# Editing an antibody Fv against a YdeI/OmpD-associated protein

The target is an Actinomyces bacteriocin-protection protein of the YdeI/OmpD-associated family, or possibly one domain of it.

Target sequence: MSNEQTGIPAELAEALSGNETAEKIFAALPSSHQNEYLRWIGEAKRAETRQRRAAKAVEMLVDKHG

Starting heavy (HC) and light (LC) chains, each numbered sequentially: VH: QVQLVQSGAEVKKPGASVKVSCKASGYISTNQAITWVRQAPGQGLEWMGWINLYSGETNYAQRLQGRVTMTTDTSTSTAYMELRSLRSDDTAVYYCARSPDWFRPEDLMKPAPWGQGTLVTVSS VL: DIQMTQSPSSLSASVGDRVTITCRASQSVRFKLNWYQQKPGKAPKLLISAADFLVSGVPSRFSGSGSGTDFTLTISSLQPDDFATYYCQQSNRGLSTFGQGTKLEIK

Predicted complex (target, then binder):
Amino acid sequence: MSNEQTGIPAELAEALSGNETAEKIFAALPSSHQNEYLRWIGEAKRAETRQRRAAKAVEMLVDKHG
Amino acid sequence: QVQLVQSGAEVKKPGASVKVSCKASGYISTNQAITWVRQAPGQGLEWMGWINLYSGETNYAQRLQGRVTMTTDTSTSTAYMELRSLRSDDTAVYYCARSPDWFRPEDLMKPAPWGQGTLVTVSS
Amino acid sequence: DIQMTQSPSSLSASVGDRVTITCRASQSVRFKLNWYQQKPGKAPKLLISAADFLVSGVPSRFSGSGSGTDFTLTISSLQPDDFATYYCQQSNRGLSTFGQGTKLEIK
Repeated sequence: MSNEQTGIPAELAEALSGNETAEKIFAALPSSHQNEYLRWIGEAKRAETRQRRAAKAVEMLVDKHG
Repeated sequence: QVQLVQSGAEVKKPGASVKVSCKASGYISTNQAITWVRQAPGQGLEWMGWINLYSGETNYAQRLQGRVTMTTDTSTSTAYMELRSLRSDDTAVYYCARSPDWFRPEDLMKPAPWGQGTLVTVSS
Repeated sequence: DIQMTQSPSSLSASVGDRVTITCRASQSVRFKLNWYQQKPGKAPKLLISAADFLVSGVPSRFSGSGSGTDFTLTISSLQPDDFATYYCQQSNRGLSTFGQGTKLEIK
């Protein structure tokens, strides 16, 4: 997945690249749902926090008992 | 917006069964699970299980396997919990609650309503 | 079953204090941990979902942290309305358990 100009935080792009299932699910979401993840991850001021949220986002995307 | 309304209090004898209803009112277009939790007087919360309102899929606490059955009526958006072979230590307030949806960040921030509780008293 | 142990079982604190309550799981529950507040005679109220998501309408003095097995609920400046019993709940892999509760009392 490219993060060149989609507005995807680098931390989310990195996490998605490591999980093909999450990447496919995220790409298929409506843009409004995608934006929820982007906003939630992007509002964190510390890179460490954004990384933790991105990792959690991948788990949320693949979790079938949500 | 969504409210959970439970059936009224019940008094039962040991060996009987009880069936508590939980009606979801308001707009219900989700496939969220309804969780059942009980609380004996002066005690903590005990998870009993959940049921998906639309698929009917269930999961029960191991300690209650064989005594509990959860069902749904999707036409009325109502979940039911039946507990059989009642004992005095089943005396508790029984709650239904909407389980959080883990799929989207905004769903995690939404209130997850609980029913008002149903007191079930088991005494001889 | 995954066992959830809360610490402390009870505590007394003054308005304005910073309060920390912990919850430990017997095995990893990943992010699937909720915190609830319960006042006498009332149903529990969800405060924090998925370890650190503050539920809409809950005061910002409440926060959650942790992942895996160790989790913390923090109240940054205790208010009179916060005296209640607090429960953690894990819901990993479709099964759930509650901690035994922490009773928070004034003074």

All structures and binding effects described here come from computation, and none has been measured.

## 1. HC Glu106Gln

In CDR-H3, HC Glu106 rests against target Glu36 and forms a backbone hydrogen bond with it, bringing two negative charges close together. With glutamine, predicted affinity is essentially unchanged, so the starting design remains the reference. The new residue only grazes Glu36, and relief from repulsion may offset the lost contact.

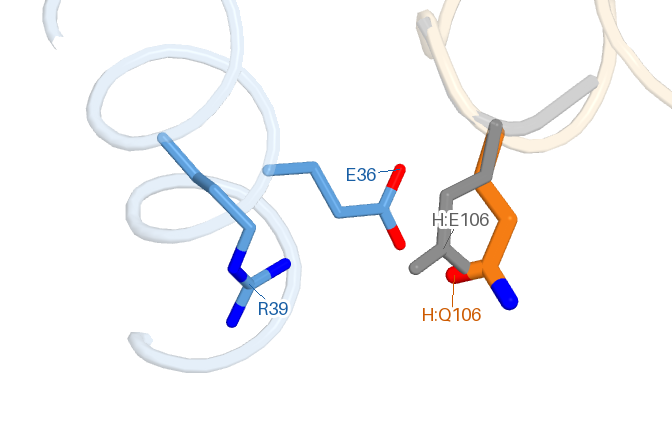
HC Glu106Gln beside target Glu36 and Arg39, with the old side chain gray, the new one orange and target residues blue. In every panel, a dashed line is a polar contact in that particular model; a bond that most other predictions lack is treated as absent in the text.

## 2. HC Pro105Ile

HC Pro105 lies on a helical patch formed by target Glu36, Tyr37, Trp40 and Met60. Predicted affinity increases sharply with isoleucine, and this mutant becomes the reference.

Isoleucine touches the same residues and adds a backbone hydrogen bond to Glu36. LC Lys32 gains packing on target Asp63, while HC Phe103 leaves target Leu29 and HC Leu108 leaves Met60. A compact aliphatic side chain probably suits this patch, though the contacts do not fully explain so large a gain.

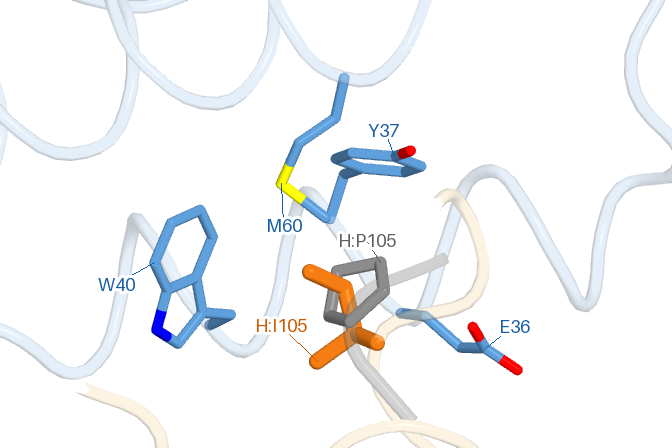
HC Pro105Ile with target Glu36, Tyr37, Trp40 and Met60.

## 3. HC Ile105Asn

Asparagine replaces the isoleucine lying on target Glu36, Tyr37, Trp40 and Met60. The result is a steep decrease in predicted affinity, and Ile105 stays. No reliable binding pose emerges, but a polar amide is plausibly a poor partner for this largely nonpolar patch.

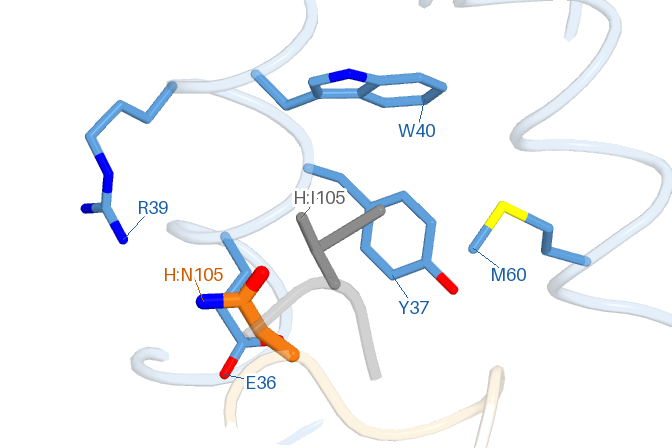
HC Ile105Asn, laid onto the earlier design's pose, with target Glu36, Tyr37, Arg39, Trp40 and Met60.

## 4. HC Met109Ile

HC Met109, also in CDR-H3, only brushes target Trp40. Isoleucine leaves predicted affinity about level and is not adopted. It makes no lasting target contact, and HC Ile105 loses touch with target Met60. The methionine seems to contribute little here.

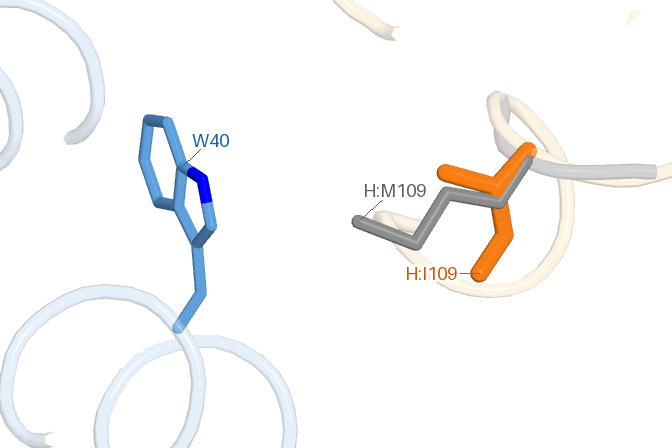
HC Met109Ile near target Trp40.

## 5. LC Gly94Arg

In CDR-L3, LC Gly94 makes glancing contact with target His65, a loop residue. Predicted affinity hardly moves with arginine, so the reference stands. The long side chain finds no steady partner, suggesting that this position is peripheral.

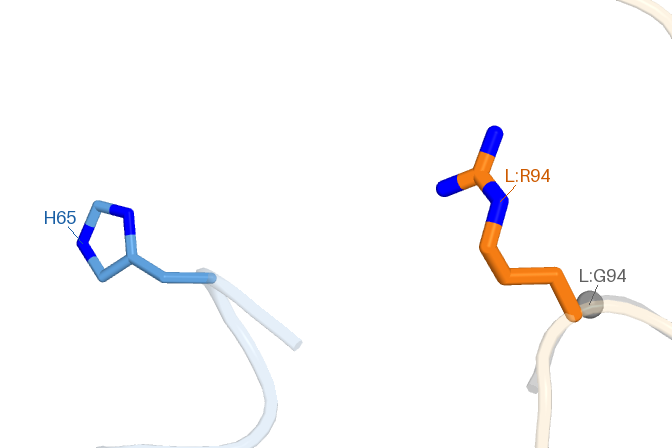
LC Gly94Arg near target His65.

## 6. HC Arg104Phe/HC Glu106Pro/LC Arg30Lys

HC Arg104 packs against target His33 and Glu36, with a hydrogen bond to the first and a salt bridge to the second. HC Glu106 contacts Glu36 and pairs with target Arg39, while LC Arg30, in CDR-L1, pairs with target Asp63. Together, the three edits decrease predicted affinity greatly, and none is kept.

Phe104 lies on target Leu29 and His33 without polar bonds, Pro106 merely packs on Glu36, and Lys30 preserves its salt bridge. HC Ile105 loses its hydrogen bond and its contact with target Met60. The broken polar network is a likely cause, but no single edit can be blamed.

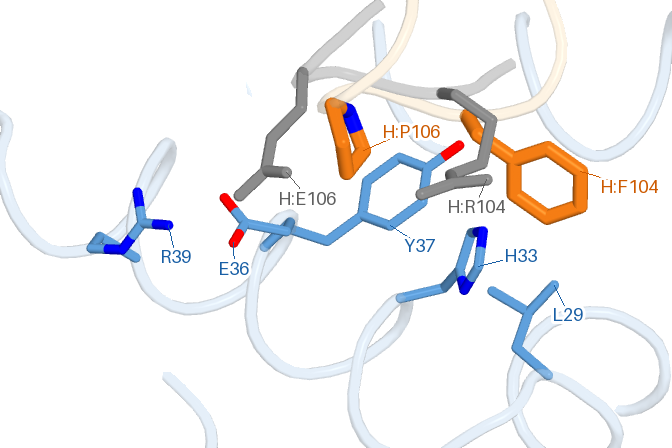
HC Arg104Phe/Glu106Pro with target Leu29, His33, Glu36, Tyr37 and Arg39.

## 7. LC Asp52Gly

LC Asp52, in CDR-L2, forms a salt bridge with target Lys56. Predicted affinity decreases with glycine, and the aspartate stays. Glycine has no stable contact with the target, so the missing charge pair probably accounts for the loss.

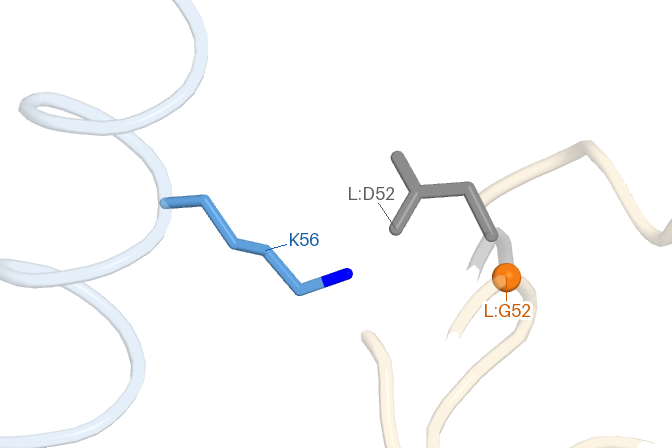
LC Asp52Gly beside target Lys56.

## 8. HC Arg104Thr

This edit changes only the arginine that grips target His33 and Glu36. A decrease in predicted affinity follows, leaving the reference as it is.

Threonine touches both residues and hydrogen-bonds to Glu36, but gives up the salt bridge and the bond to His33. Elsewhere, HC Asp101 and Trp102 gain contacts with target Lys64, while HC Phe103 loses its backbone bond to target Tyr37. A short, neutral side chain apparently cannot match arginine's reach and charge.

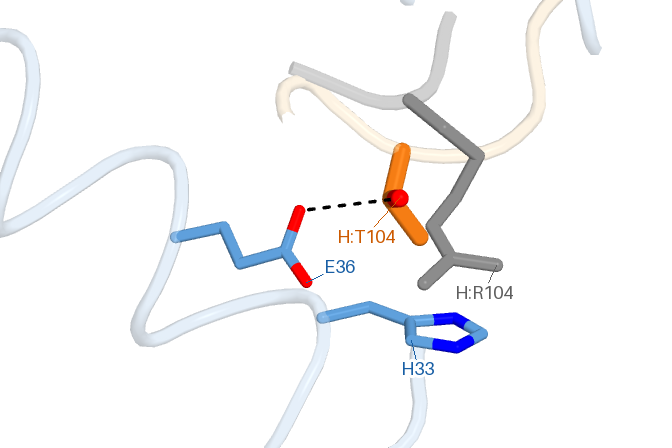
HC Arg104Thr with target His33 and Glu36.

## 9. HC Ile105Phe

Phenylalanine takes the place of isoleucine against target Glu36, Tyr37, Trp40 and Met60. Predicted affinity decreases drastically, and the edit is dropped. The mutant has no dependable pose from which to read contacts. The ring may be too bulky, which would mean that shape matters here as well as hydrophobicity.

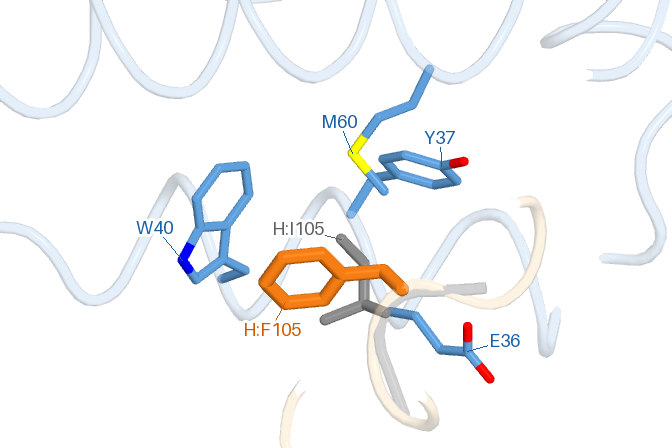
HC Ile105Phe with target Glu36, Tyr37, Trp40 and Met60.

## 10. LC Ala50Tyr

LC Ala50, in CDR-L2, makes a backbone hydrogen bond to target Lys56. Tyrosine decreases predicted affinity, so alanine is retained.

The ring packs on target Lys56 and Met60 and hydrogen-bonds to target Asp63, but the backbone bond disappears. HC Ile105 also loses packing on target Glu36, and LC Phe31 on Met60. The larger residue seems to win its contacts by displacing others.

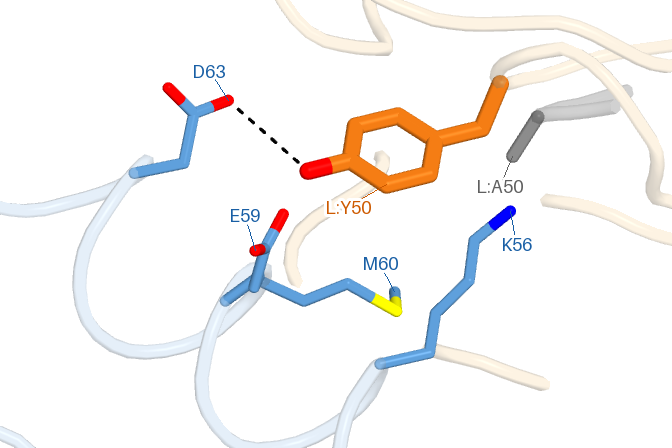
LC Ala50Tyr with target Lys56, Glu59, Met60 and Asp63.

## 11. HC Met109Arg

Arginine replaces the methionine that skims target Trp40. Predicted affinity increases, making this mutant the new reference. Arg109 reaches target Glu43 to form a salt bridge, which presumably outweighs the nearby positive charge of target Arg53.

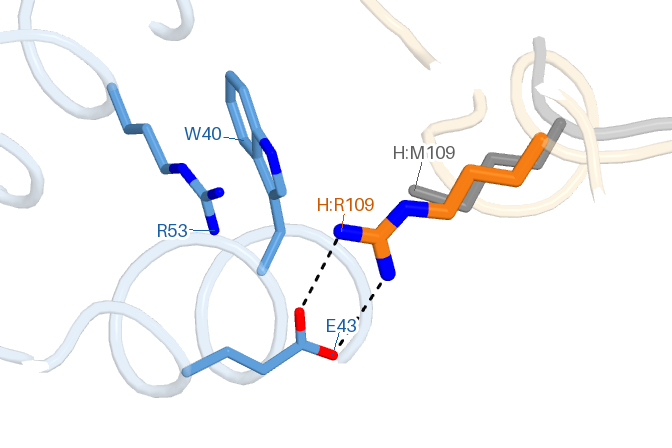
HC Met109Arg with target Trp40, Glu43 and Arg53.

## 12. LC Asp52Tyr

Here tyrosine replaces the aspartate paired with target Lys56. The decrease in predicted affinity is large, and the reference holds.

Tyr52 packs on target Trp40, and neighboring LC Phe53 shifts from Lys56 to target Met60. As with glycine, the salt bridge is gone, and disturbing the neighbor may add to the cost.

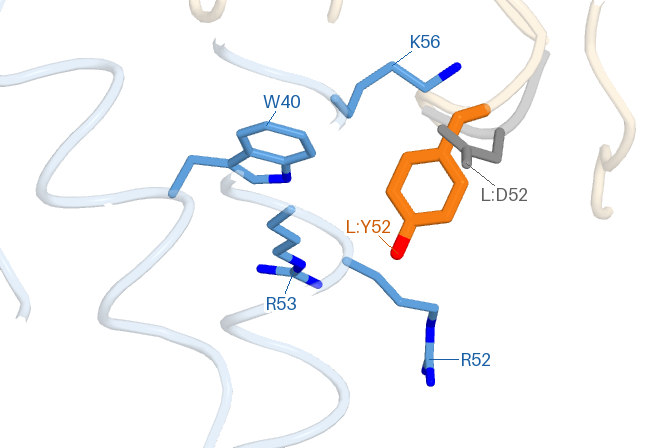
LC Asp52Tyr with target Trp40, Arg52, Arg53 and Lys56.

## 13. HC Glu106Pro

In the current reference, HC Glu106 simply packs on target Glu36. Proline, now tried alone, makes no appreciable difference to predicted affinity and is not carried forward.

It keeps that packing, although HC Ile105 loses both its hydrogen bond and its packing with Glu36. This tolerance suggests that the other edits drove the loss in mutant 6, albeit in a slightly different background.

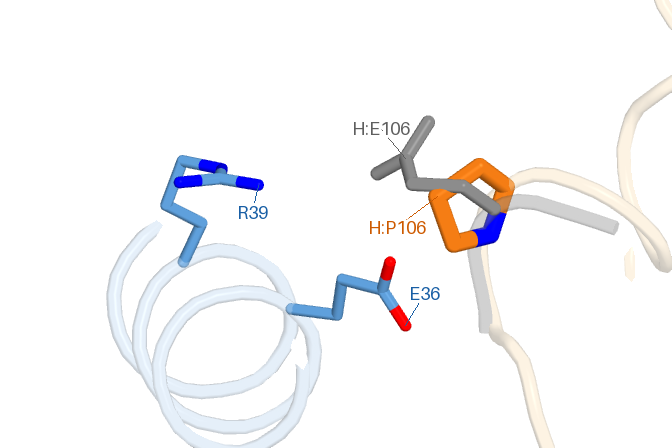
HC Glu106Pro beside target Glu36 and Arg39.

## 14. LC Phe31Tyr/Asn92Asp/Arg93Ile

LC Phe31, in CDR-L1, lies across target Lys56, Glu59, Met60 and Asp63. In CDR-L3, Asn92 has no steady target contact and Arg93 grazes target His65. Predicted affinity decreases for this combination, and all three edits are discarded.

Tyr31 keeps the packing and adds a hydrogen bond to Asp63, while Asp92 and Ile93 hold no target contact. HC Phe103 loses touch with Met60. These changes neither clearly explain the decrease nor single out an edit.

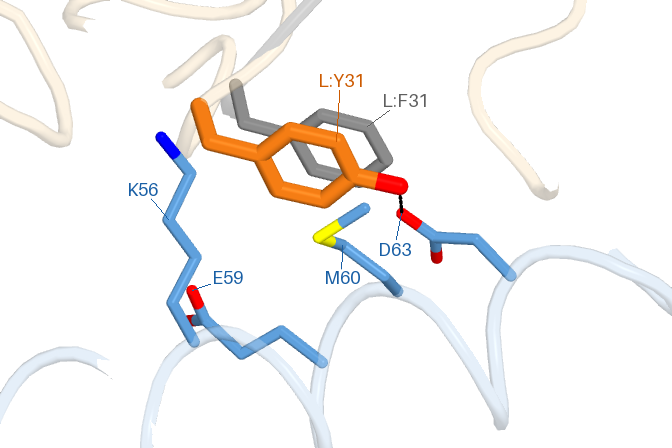
LC Phe31Tyr with target Lys56, Glu59, Met60 and Asp63.

## 15. LC Phe53Val

The ring of LC Phe53, in CDR-L2, sits against target Trp40 and Lys56. Valine brings a decrease in predicted affinity, so phenylalanine stays.

Val53 scarcely reaches Trp40 and no longer packs on Lys56. HC Phe103 also leaves target Met60, and HC Ile105 loses its hydrogen bond. Valine is probably too small to cover this surface.

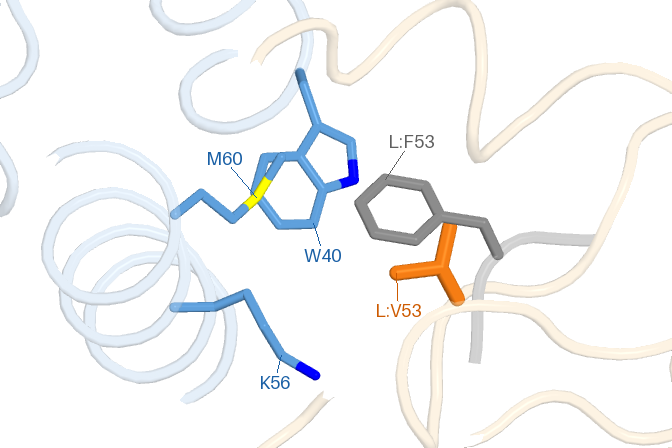
LC Phe53Val with target Trp40, Lys56 and Met60.

## 16. HC Phe103Leu/Ile105Pro/Arg109Met

HC Phe103, in CDR-H3, makes a backbone hydrogen bond to target Tyr37 and packs on target Met60 and Asp63. HC Ile105 covers target Glu36, Tyr37, Trp40 and Met60, and HC Arg109 pairs with target Glu43. With all three edits, predicted affinity increases, and this mutant becomes the reference.

Leu103 keeps the backbone bond and packs on target Leu61 instead. Pro105 covers the same patch as isoleucine, without the hydrogen bond to Glu36. Met109 trades the salt bridge for packing on Trp40, and LC Phe53 gains contact with Met60. The loop may fit better as a whole, but this comparison cannot separate the edits.

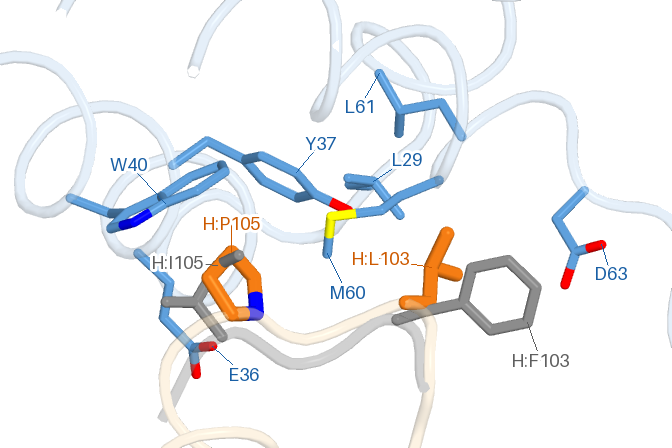
HC Phe103Leu/Ile105Pro with target Leu29, Glu36, Tyr37, Trp40, Met60, Leu61 and Asp63.

## The final design

Mutant 16 is the best design overall, with a confidently modelled interface and far higher predicted affinity than the start.

Final sequences: VH: QVQLVQSGAEVKKPGASVKVSCKASGYISTNQAITWVRQAPGQGLEWMGWINLYSGETNYAQRLQGRVTMTTDTSTSTAYMELRSLRSDDTAVYYCARSPDWLRPEDLMKPAPWGQGTLVTVSS VL: DIQMTQSPSSLSASVGDRVTITCRASQSVRFKLNWYQQKPGKAPKLLISAADFLVSGVPSRFSGSGSGTDFTLTISSLQPDDFATYYCQQSNRGLSTFGQGTKLEIK

Because HC positions 105 and 109 have returned to their original residues, HC Phe103Leu is the only difference from the start, and it accounts for that overall gain. Leucine may sit more comfortably against target Leu61. Whether Ile105 or Arg109 would help alongside it is untested.

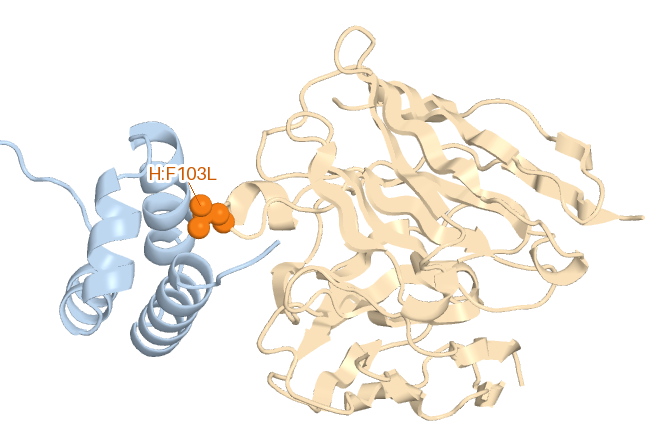
The final complex, with the target pale blue, the binder pale orange and the side chain that differs from the start as orange spheres.

## What this target wants

The predictions favor compact nonpolar residues in CDR-H3: leucine at HC 103 against target Leu61, and proline or isoleucine at HC 105 against target Tyr37, Trp40 and Met60. Arginine is preferred at HC 104, where it engages target His33 and Glu36. HC 106 is tolerant, and arginine at HC 109 helps in the one background where it is tried alone.

Around target Lys56, they favor a small residue at LC 50, aspartate at LC 52 and an aromatic ring at LC 53. LC Phe31 adds packing, and LC Arg30 and Lys32 pair with target Asp63, though none of these three is tested alone.

The edits to avoid, by these predictions, put a polar amide or a bulky ring at HC 105, crowd LC 50, shrink LC 53, or remove the salt bridges to target Glu36 and Lys56.